The target is a winged helix-turn-helix domain-containing protein from Gammaproteobacteria.

Target sequence: MEFLDFGDMPKMTPIIGKLPKLGTNKADILMFLLSGDQPTNKQMGNKLDCVSSAARICELRQDGWLIEAHKIPYRTEMGKDVYYCKYYLMNLQDVLTHPRVQQFIEWHRKRKQ

Starting minibinder sequence: MSPIDRFLKAMAKYEPEYAEGAAKNFIEALRENGVKRISRRALEEIIRRLRRYGMKDERALRKVRRAFEPLLQ

Predicted starting complex, target first:
Amino acid sequence: MEFLDFGDMPKMTPIIGKLPKLGTNKADILMFLLSGDQPTNKQMGNKLDCVSSAARICELRQDGWLIEAHKIPYRTEMGKDVYYCKYYLMNLQDVLTHPRVQQFIEWHRKRKQ
Amino acid sequence: MSPIDRFLKAMAKYEPEYAEGAAKNFIEALRENGVKRISRRALEEIIRRLRRYGMKDERALRKVRRAFEPLLQ
């Protein structure tokens, strides 16, 4: 089969990144993103006991996961203007239809039981 | 809009240093769907859509082209 034009391409399985091994911090962070919660670095660190969620996000991005950061400004009680980031998969709804992603979610849940 | 167009749109807005990895995953998806080769026309359409969707980094675009080269006719 050849693609001569996108208009002629049949439906394909969604394009996903490399699935991490279960039991790793990368797998836990990916699962957090797959849930649709859009976690912050603090939430990932607190909930997952992960020592460097930013490094794991970088590794997931290198594995082909389209992870974006949404910057949210706020003002501290001390009056400083700061921000935090929420992370999310840019193509989450397509990713969730992939059979291997669905299997990963199922195995991750069974592991945490 | 097709799932492929949604992926390219997201990829075009992505950090340029990760564009090659995203392209390799696209290629893997093509192989999983039985695609052995693509024409140069199909590759140029992929690049054109990435540009249209906002990918401005020419080094990233060159890396994407390079990733697809083994699939060219």
């Amino acid at each position: 089969m050849e693609f001569l034009d996108f208009g002629d391409m049949p439906k394909m399985t969604p394009i996903i990144g490399k699935l991490p091994k279960l039991g790793t911090n990368k797998a836990d962070i990916l699962m957090f993103l797959l849930s649709g919660d859009q976690p912050t670095n603090k939430q990932m660190g607190n909930k997952l006991d992960c020592v460097s969620s930013a490094a794991r996000i970088c590794e997931l991005r290198q594995d082909g996961w389209l992870i974006e950061a949404h910057k949210i400004p706020y003002r501290t009680e001390m009056g400083k203007d700061v921000y935090y980031c929420k992370y999310y998969l840019m193509n989450l709804q397509d990713v969730l239809t992939h059979p291997r992603v669905q299997q990963f979610i199922e195995w991750h849940r069974k592991r945490k039981q | 809009m097709s799932p492929i167009d949604r992926f390219l749109k997201a990829m075009a807005k992505y950090e340029p240093e990760y564009a090659e990895g995203a392209a390799k995953n696209f290629i893997e998806a093509l192989r999983e769907n039985g695609v052995k080769r693509i024409s140069r026309r199909a590759l140029e359409e992929i690049i054109r859509r990435l540009r249209r969707y906002g990918m401005k980094d020419e080094r990233a675009l060159r890396k994407v082209r390079r990733a697809f080269e083994p699939l060219l006719q």

All structures and binding outcomes here are computed predictions, untested by experiment.

## Design 1: R49L

Is predicted binding worse or better with R49L, in the binder's third helix? Neither; it is about the same, and the starting design remains the incumbent. Arginine and leucine both rest against target F6, suggesting that this contact needs no charge.

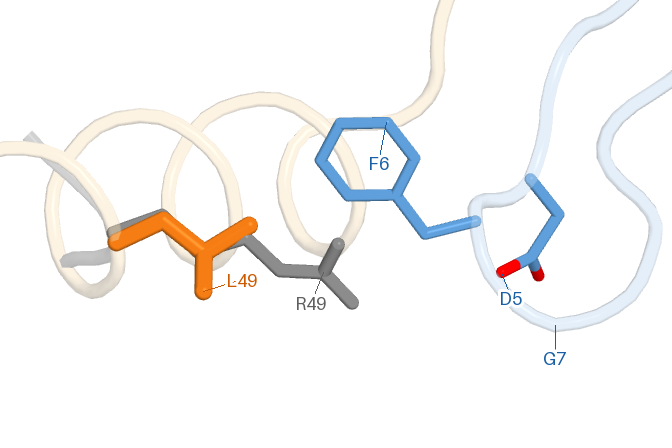
R49L beside target D5, F6 and G7, with the old side chain gray, the new one orange and target residues blue. The close-ups each come from a single predicted structure, whose polar contacts are dashed; only those that persist from model to model count as bonds in the text.

## Design 2: A22L

What would you expect A22L, in helix 2, to do to binding? It is predicted to strengthen it, so this design becomes the incumbent. Alanine only grazes target L66, whereas leucine settles against both G64 and L66, probably filling a hydrophobic gap. Binder Y14 also gains contact with target M90.

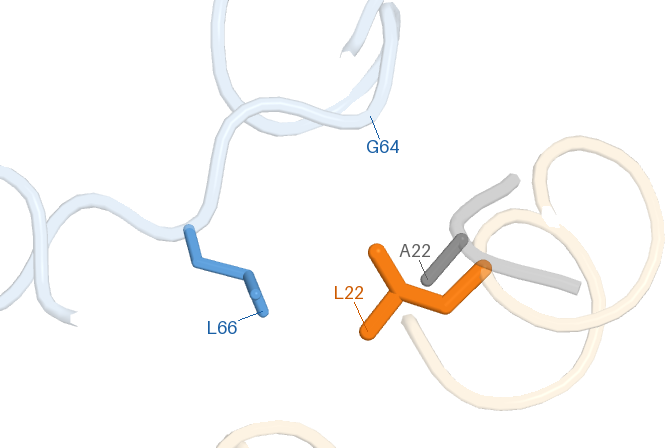
A22L beside target G64 and L66.

## Design 3: N25A

Does N25A, in helix 2, give a stronger binder, a weaker binder or no change? A far stronger one is predicted, and the swap is kept. Asparagine hydrogen-bonds to the backbone of target D63, while alanine just brushes target I15, I16 and G64. Binder Y14 also loses its hydrogen bond to the target's W65 backbone. Perhaps burying the polar amide costs more than these bonds repay.

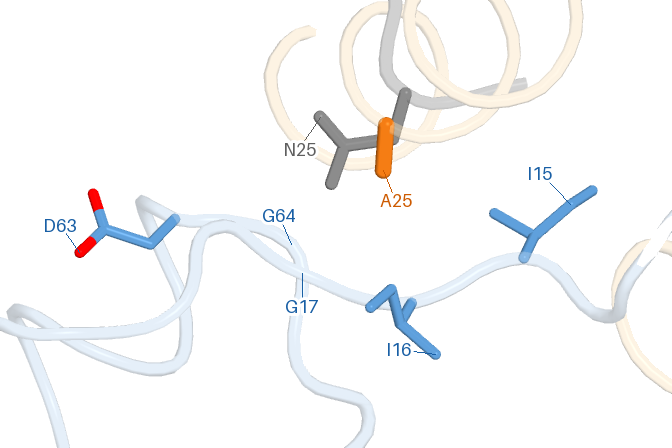
N25A near target I15, I16, D63 and G64.

## Design 4: I4W

Is binding worse or better with I4W, in helix 1? Far worse, by prediction, so the incumbent stays. Isoleucine nestles against target M9 and M12, but the tryptophan design cannot be placed reliably on the target. The large ring may simply not fit.

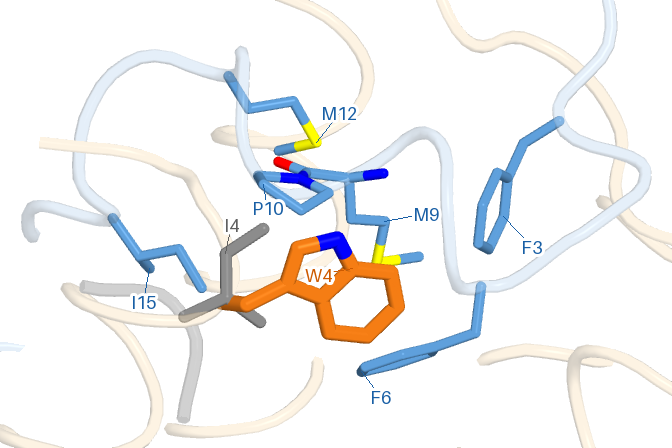
I4W laid onto the earlier design's pose, near target F6, M9 and M12.

## Design 5: N33W

What, if anything, should N33W in helix 2 do to affinity? Next to nothing is predicted, and the incumbent holds. Like asparagine, tryptophan touches target M12 and hydrogen-bonds to T13, and it also reaches target I15. Losses may offset that gain: binder P3 leaves target D94, and binder L30 leaves target M12.

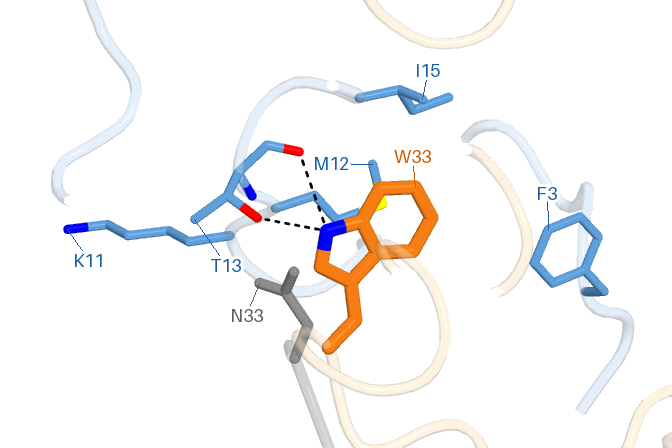
N33W beside target M12, T13 and I15.

## Design 6: A29Y

Where would you sort A29Y, in helix 2: stronger, weaker or unchanged? Weaker in predicted binding, so alanine stays. Alanine sits against target I15; tyrosine spreads across target M12 through I15, while binder L30 loses target M12. The extra bulk may disturb a close fit.

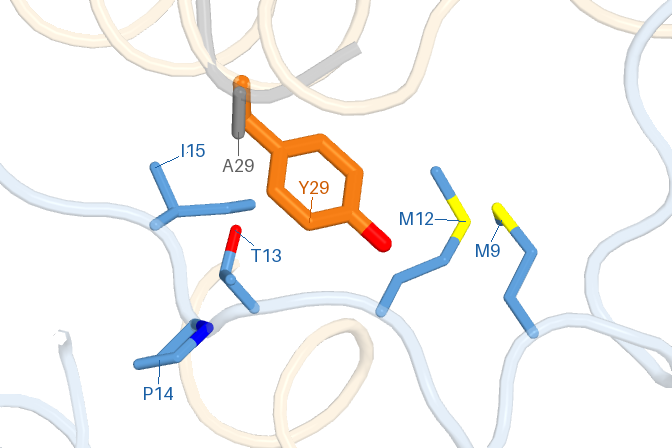
A29Y alongside target M12, T13, P14 and I15.

## Design 7: M11R

Does M11R, in helix 1, make binding worse or better? The prediction is far worse, and the swap is dropped. Either side chain only skims target L66, but binder Y14 loses its hydrogen bond to target R61 and its contacts with target R61 and M90. The new charge may unsettle this neighbouring patch.

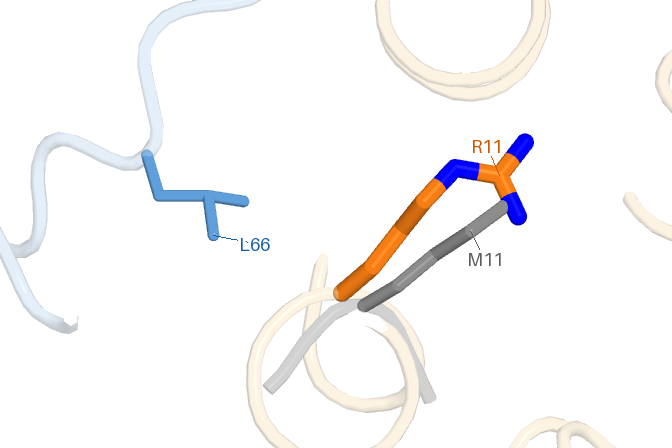
M11R near target L66.

## Design 8: Y18Q

How would you expect Y18Q, in helix 2, to affect binding? It is predicted to weaken it greatly, so tyrosine remains. The ring lies against target R61 and Q62, while glutamine keeps only R61. Binder Y14 also loses its hydrogen bond to target R61 and its packing with target I67 and M90, suggesting that the two tyrosines work together.

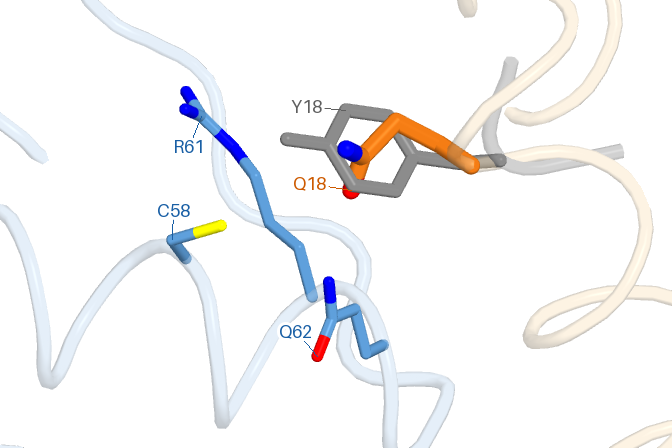
Y18Q beside target C58, R61 and Q62.

## Design 9: L30W

Stronger, weaker or unchanged: which describes L30W, in helix 2? Modelled binding is weaker, and the incumbent stands. Leucine meets target M12, and tryptophan adds target L4, F6 and M9. Binder R41 gains a salt bridge to target D5, but binder P3 loses target D94 and binder N33 loses its bond to the target's T13 backbone. The ring may make room by shifting its surroundings.

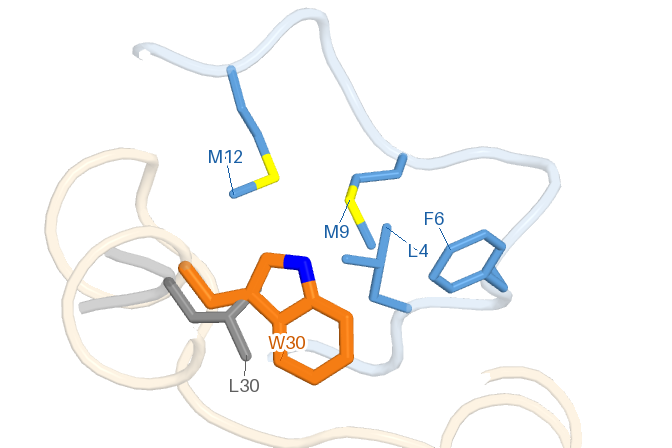
L30W among target L4, F6, M9 and M12.

## Design 10: L8Y and A29I

Is binding worse or better with L8Y in helix 1 and A29I in helix 2 together? Far worse, as computed, and neither is kept. Binder L8 touches target F6, whereas tyrosine finds no lasting partner. Isoleucine retains alanine's contact with target I15 and adds target M12 and P14. Lost packing, crowding or both could be responsible, since the swaps arrive together.

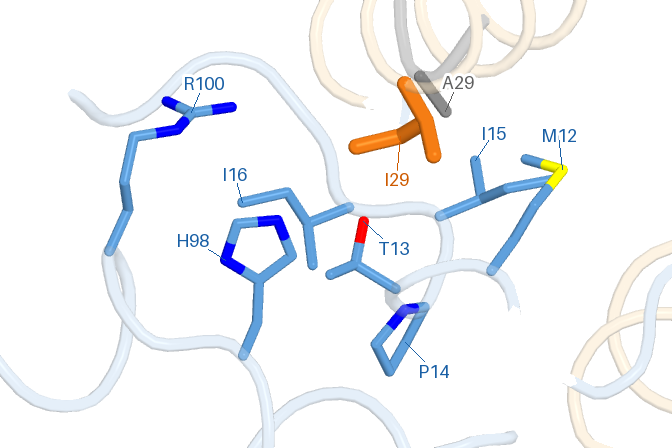
A29I beside target M12, P14 and I15.

## Design 11: F7Y

What would you expect from F7Y, in helix 1? Predicted binding weakens, so phenylalanine stays. Both rings contact target I15 and L66, and tyrosine adds a hydrogen bond to the target's G64 backbone. That bond may not repay the cost of stripping water from a hydroxyl in such a hydrophobic spot.

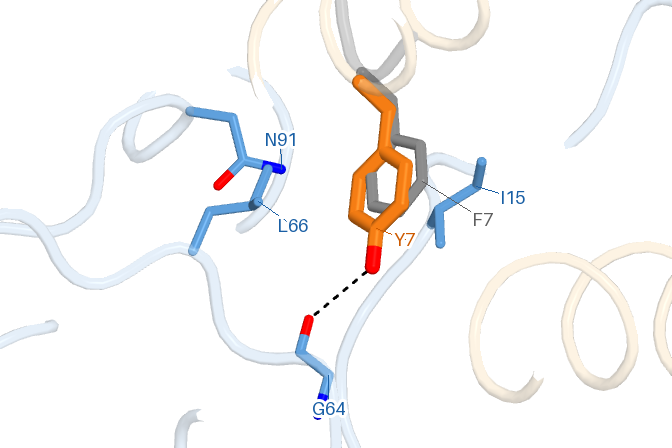
F7Y near target I15, G64 and L66.

## Design 12: P3H and S39M

Do P3H in helix 1 and S39M in a loop make a stronger binder, a weaker one or no change? A stronger one is predicted, and both join the incumbent. Histidine keeps proline's contact with target D94, touches target P10, and hydrogen-bonds to the backbone of target P10 and M12. Where serine hardly reaches target F3 and L4, methionine lies against target F3 and D5 and forms a backbone-to-backbone hydrogen bond with L4. Either swap, or both, could supply the gain.

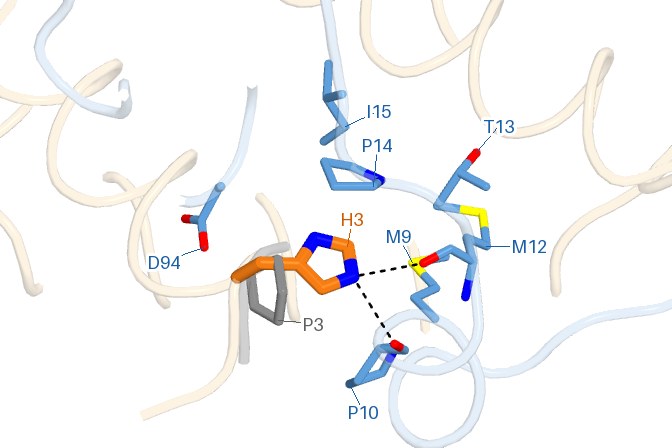
P3H near target P10, M12 and D94.

## Design 13: R41Y

Is binding worse or better with R41Y, in helix 3? Neither; the prediction hardly moves, and arginine is retained. Tyrosine still touches target D5 but gives up the salt bridge, and binder R37 and M39 lose backbone bonds to target L4. Binder V35 gains target M1, though the contacts do not readily explain the tie.

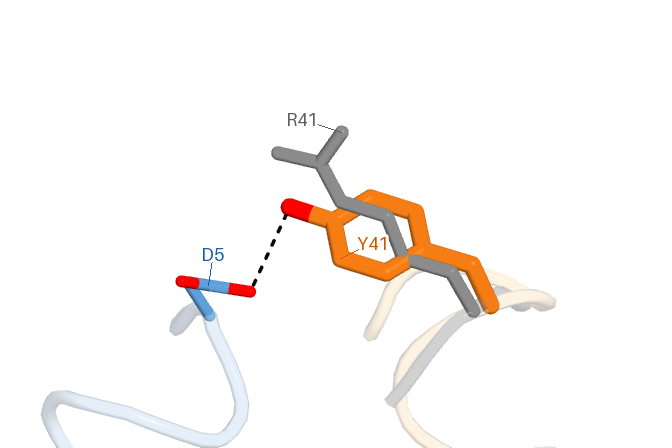
R41Y beside target D5.

## Design 14: A25V

What might A25V, in helix 2, do to binding strength? Essentially nothing, by prediction, so the incumbent keeps alanine. Valine turns glancing contacts with target I15 and G64 into closer packing, while binder M39 loses its hold on target L4 and D5. Either small nonpolar residue seems acceptable here.

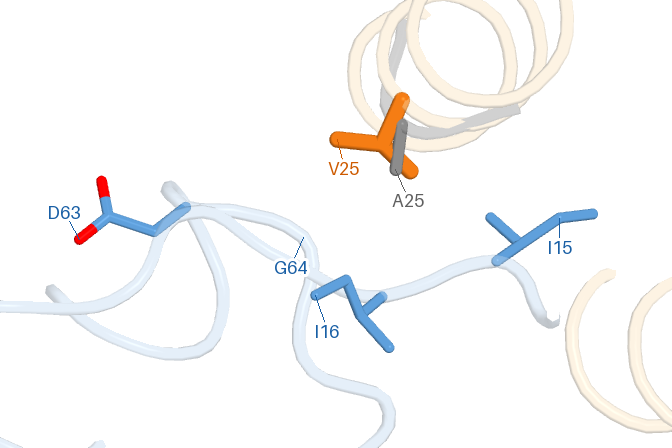
A25V near target I15, I16, D63 and G64.

## Design 15: L22E

Which bin takes L22E, in helix 2: stronger, weaker or unchanged? Predicted binding is far weaker, and leucine stays. Leucine covers target G64 and L66, whereas the glutamate design yields no trustworthy bound arrangement. Burying a charge there is probably costly, consistent with the earlier gain from A22L.

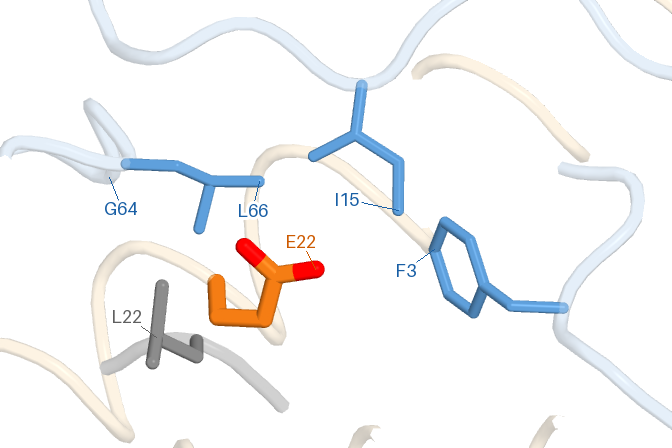
L22E with target F3, I15, G64 and L66.

## Design 16: H3V

Is binding worse or better with H3V, in helix 1? Worse, as modelled, so histidine remains. Valine touches target P14 instead of P10 and D94, and its side chain cannot make histidine's hydrogen bonds to the target's P10 and M12 backbone. This suggests that histidine contributes, while leaving the share of S39M unknown.

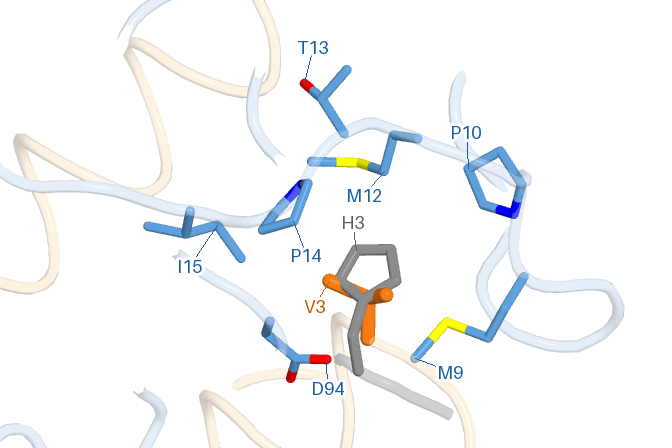
H3V near target P10, M12, P14 and D94.

## What the target wants

The best design overall is design 12, which carries P3H, A22L, N25A and S39M. It is predicted to bind far better than the start, with a confidently modelled interface.

Final sequence: MSHIDRFLKAMAKYEPEYAEGLAKAFIEALRENGVKRIMRRALEEIIRRLRRYGMKDERALRKVRRAFEPLLQ

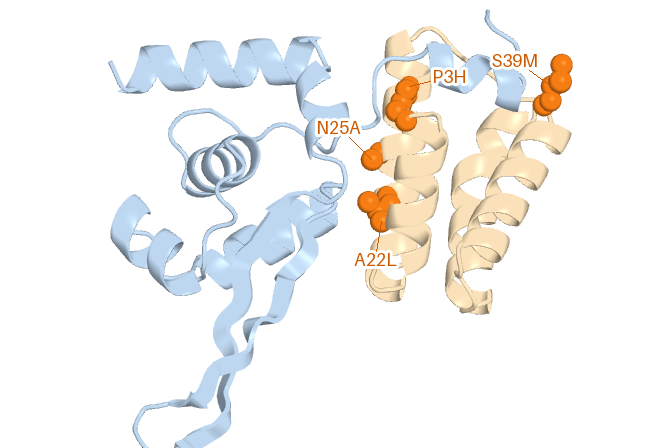
The whole final complex, with the target pale blue, the binder pale orange and the side chains that differ from the start as orange spheres.

The predictions favor hydrophobic cover for target I15, G64 and L66, supplied by binder F7 and L22, with a small nonpolar residue at binder position 25 and alanine at 29. Beside target R61, they favor keeping binder Y14 and Y18 in place, apparently supported by binder M11.

Along the target's N-terminal stretch, they favor isoleucine over tryptophan at binder position 4 and hydrogen-bonding histidine over valine at 3. The binder's K36, R37 and M39 pair with the target backbone at E2 and L4, although the L4 bonds can be lost with little predicted effect. Binder positions 33, 41 and 49 tolerate the swaps tried.

The predictions disfavor bulky rings at binder positions 4, 29 and 30, arginine at 11, glutamate at 22, a hydroxyl on the ring at 7 and loss of the ring at 18. They reward side chains that match the size and polarity of their site more consistently than ones that merely add contacts.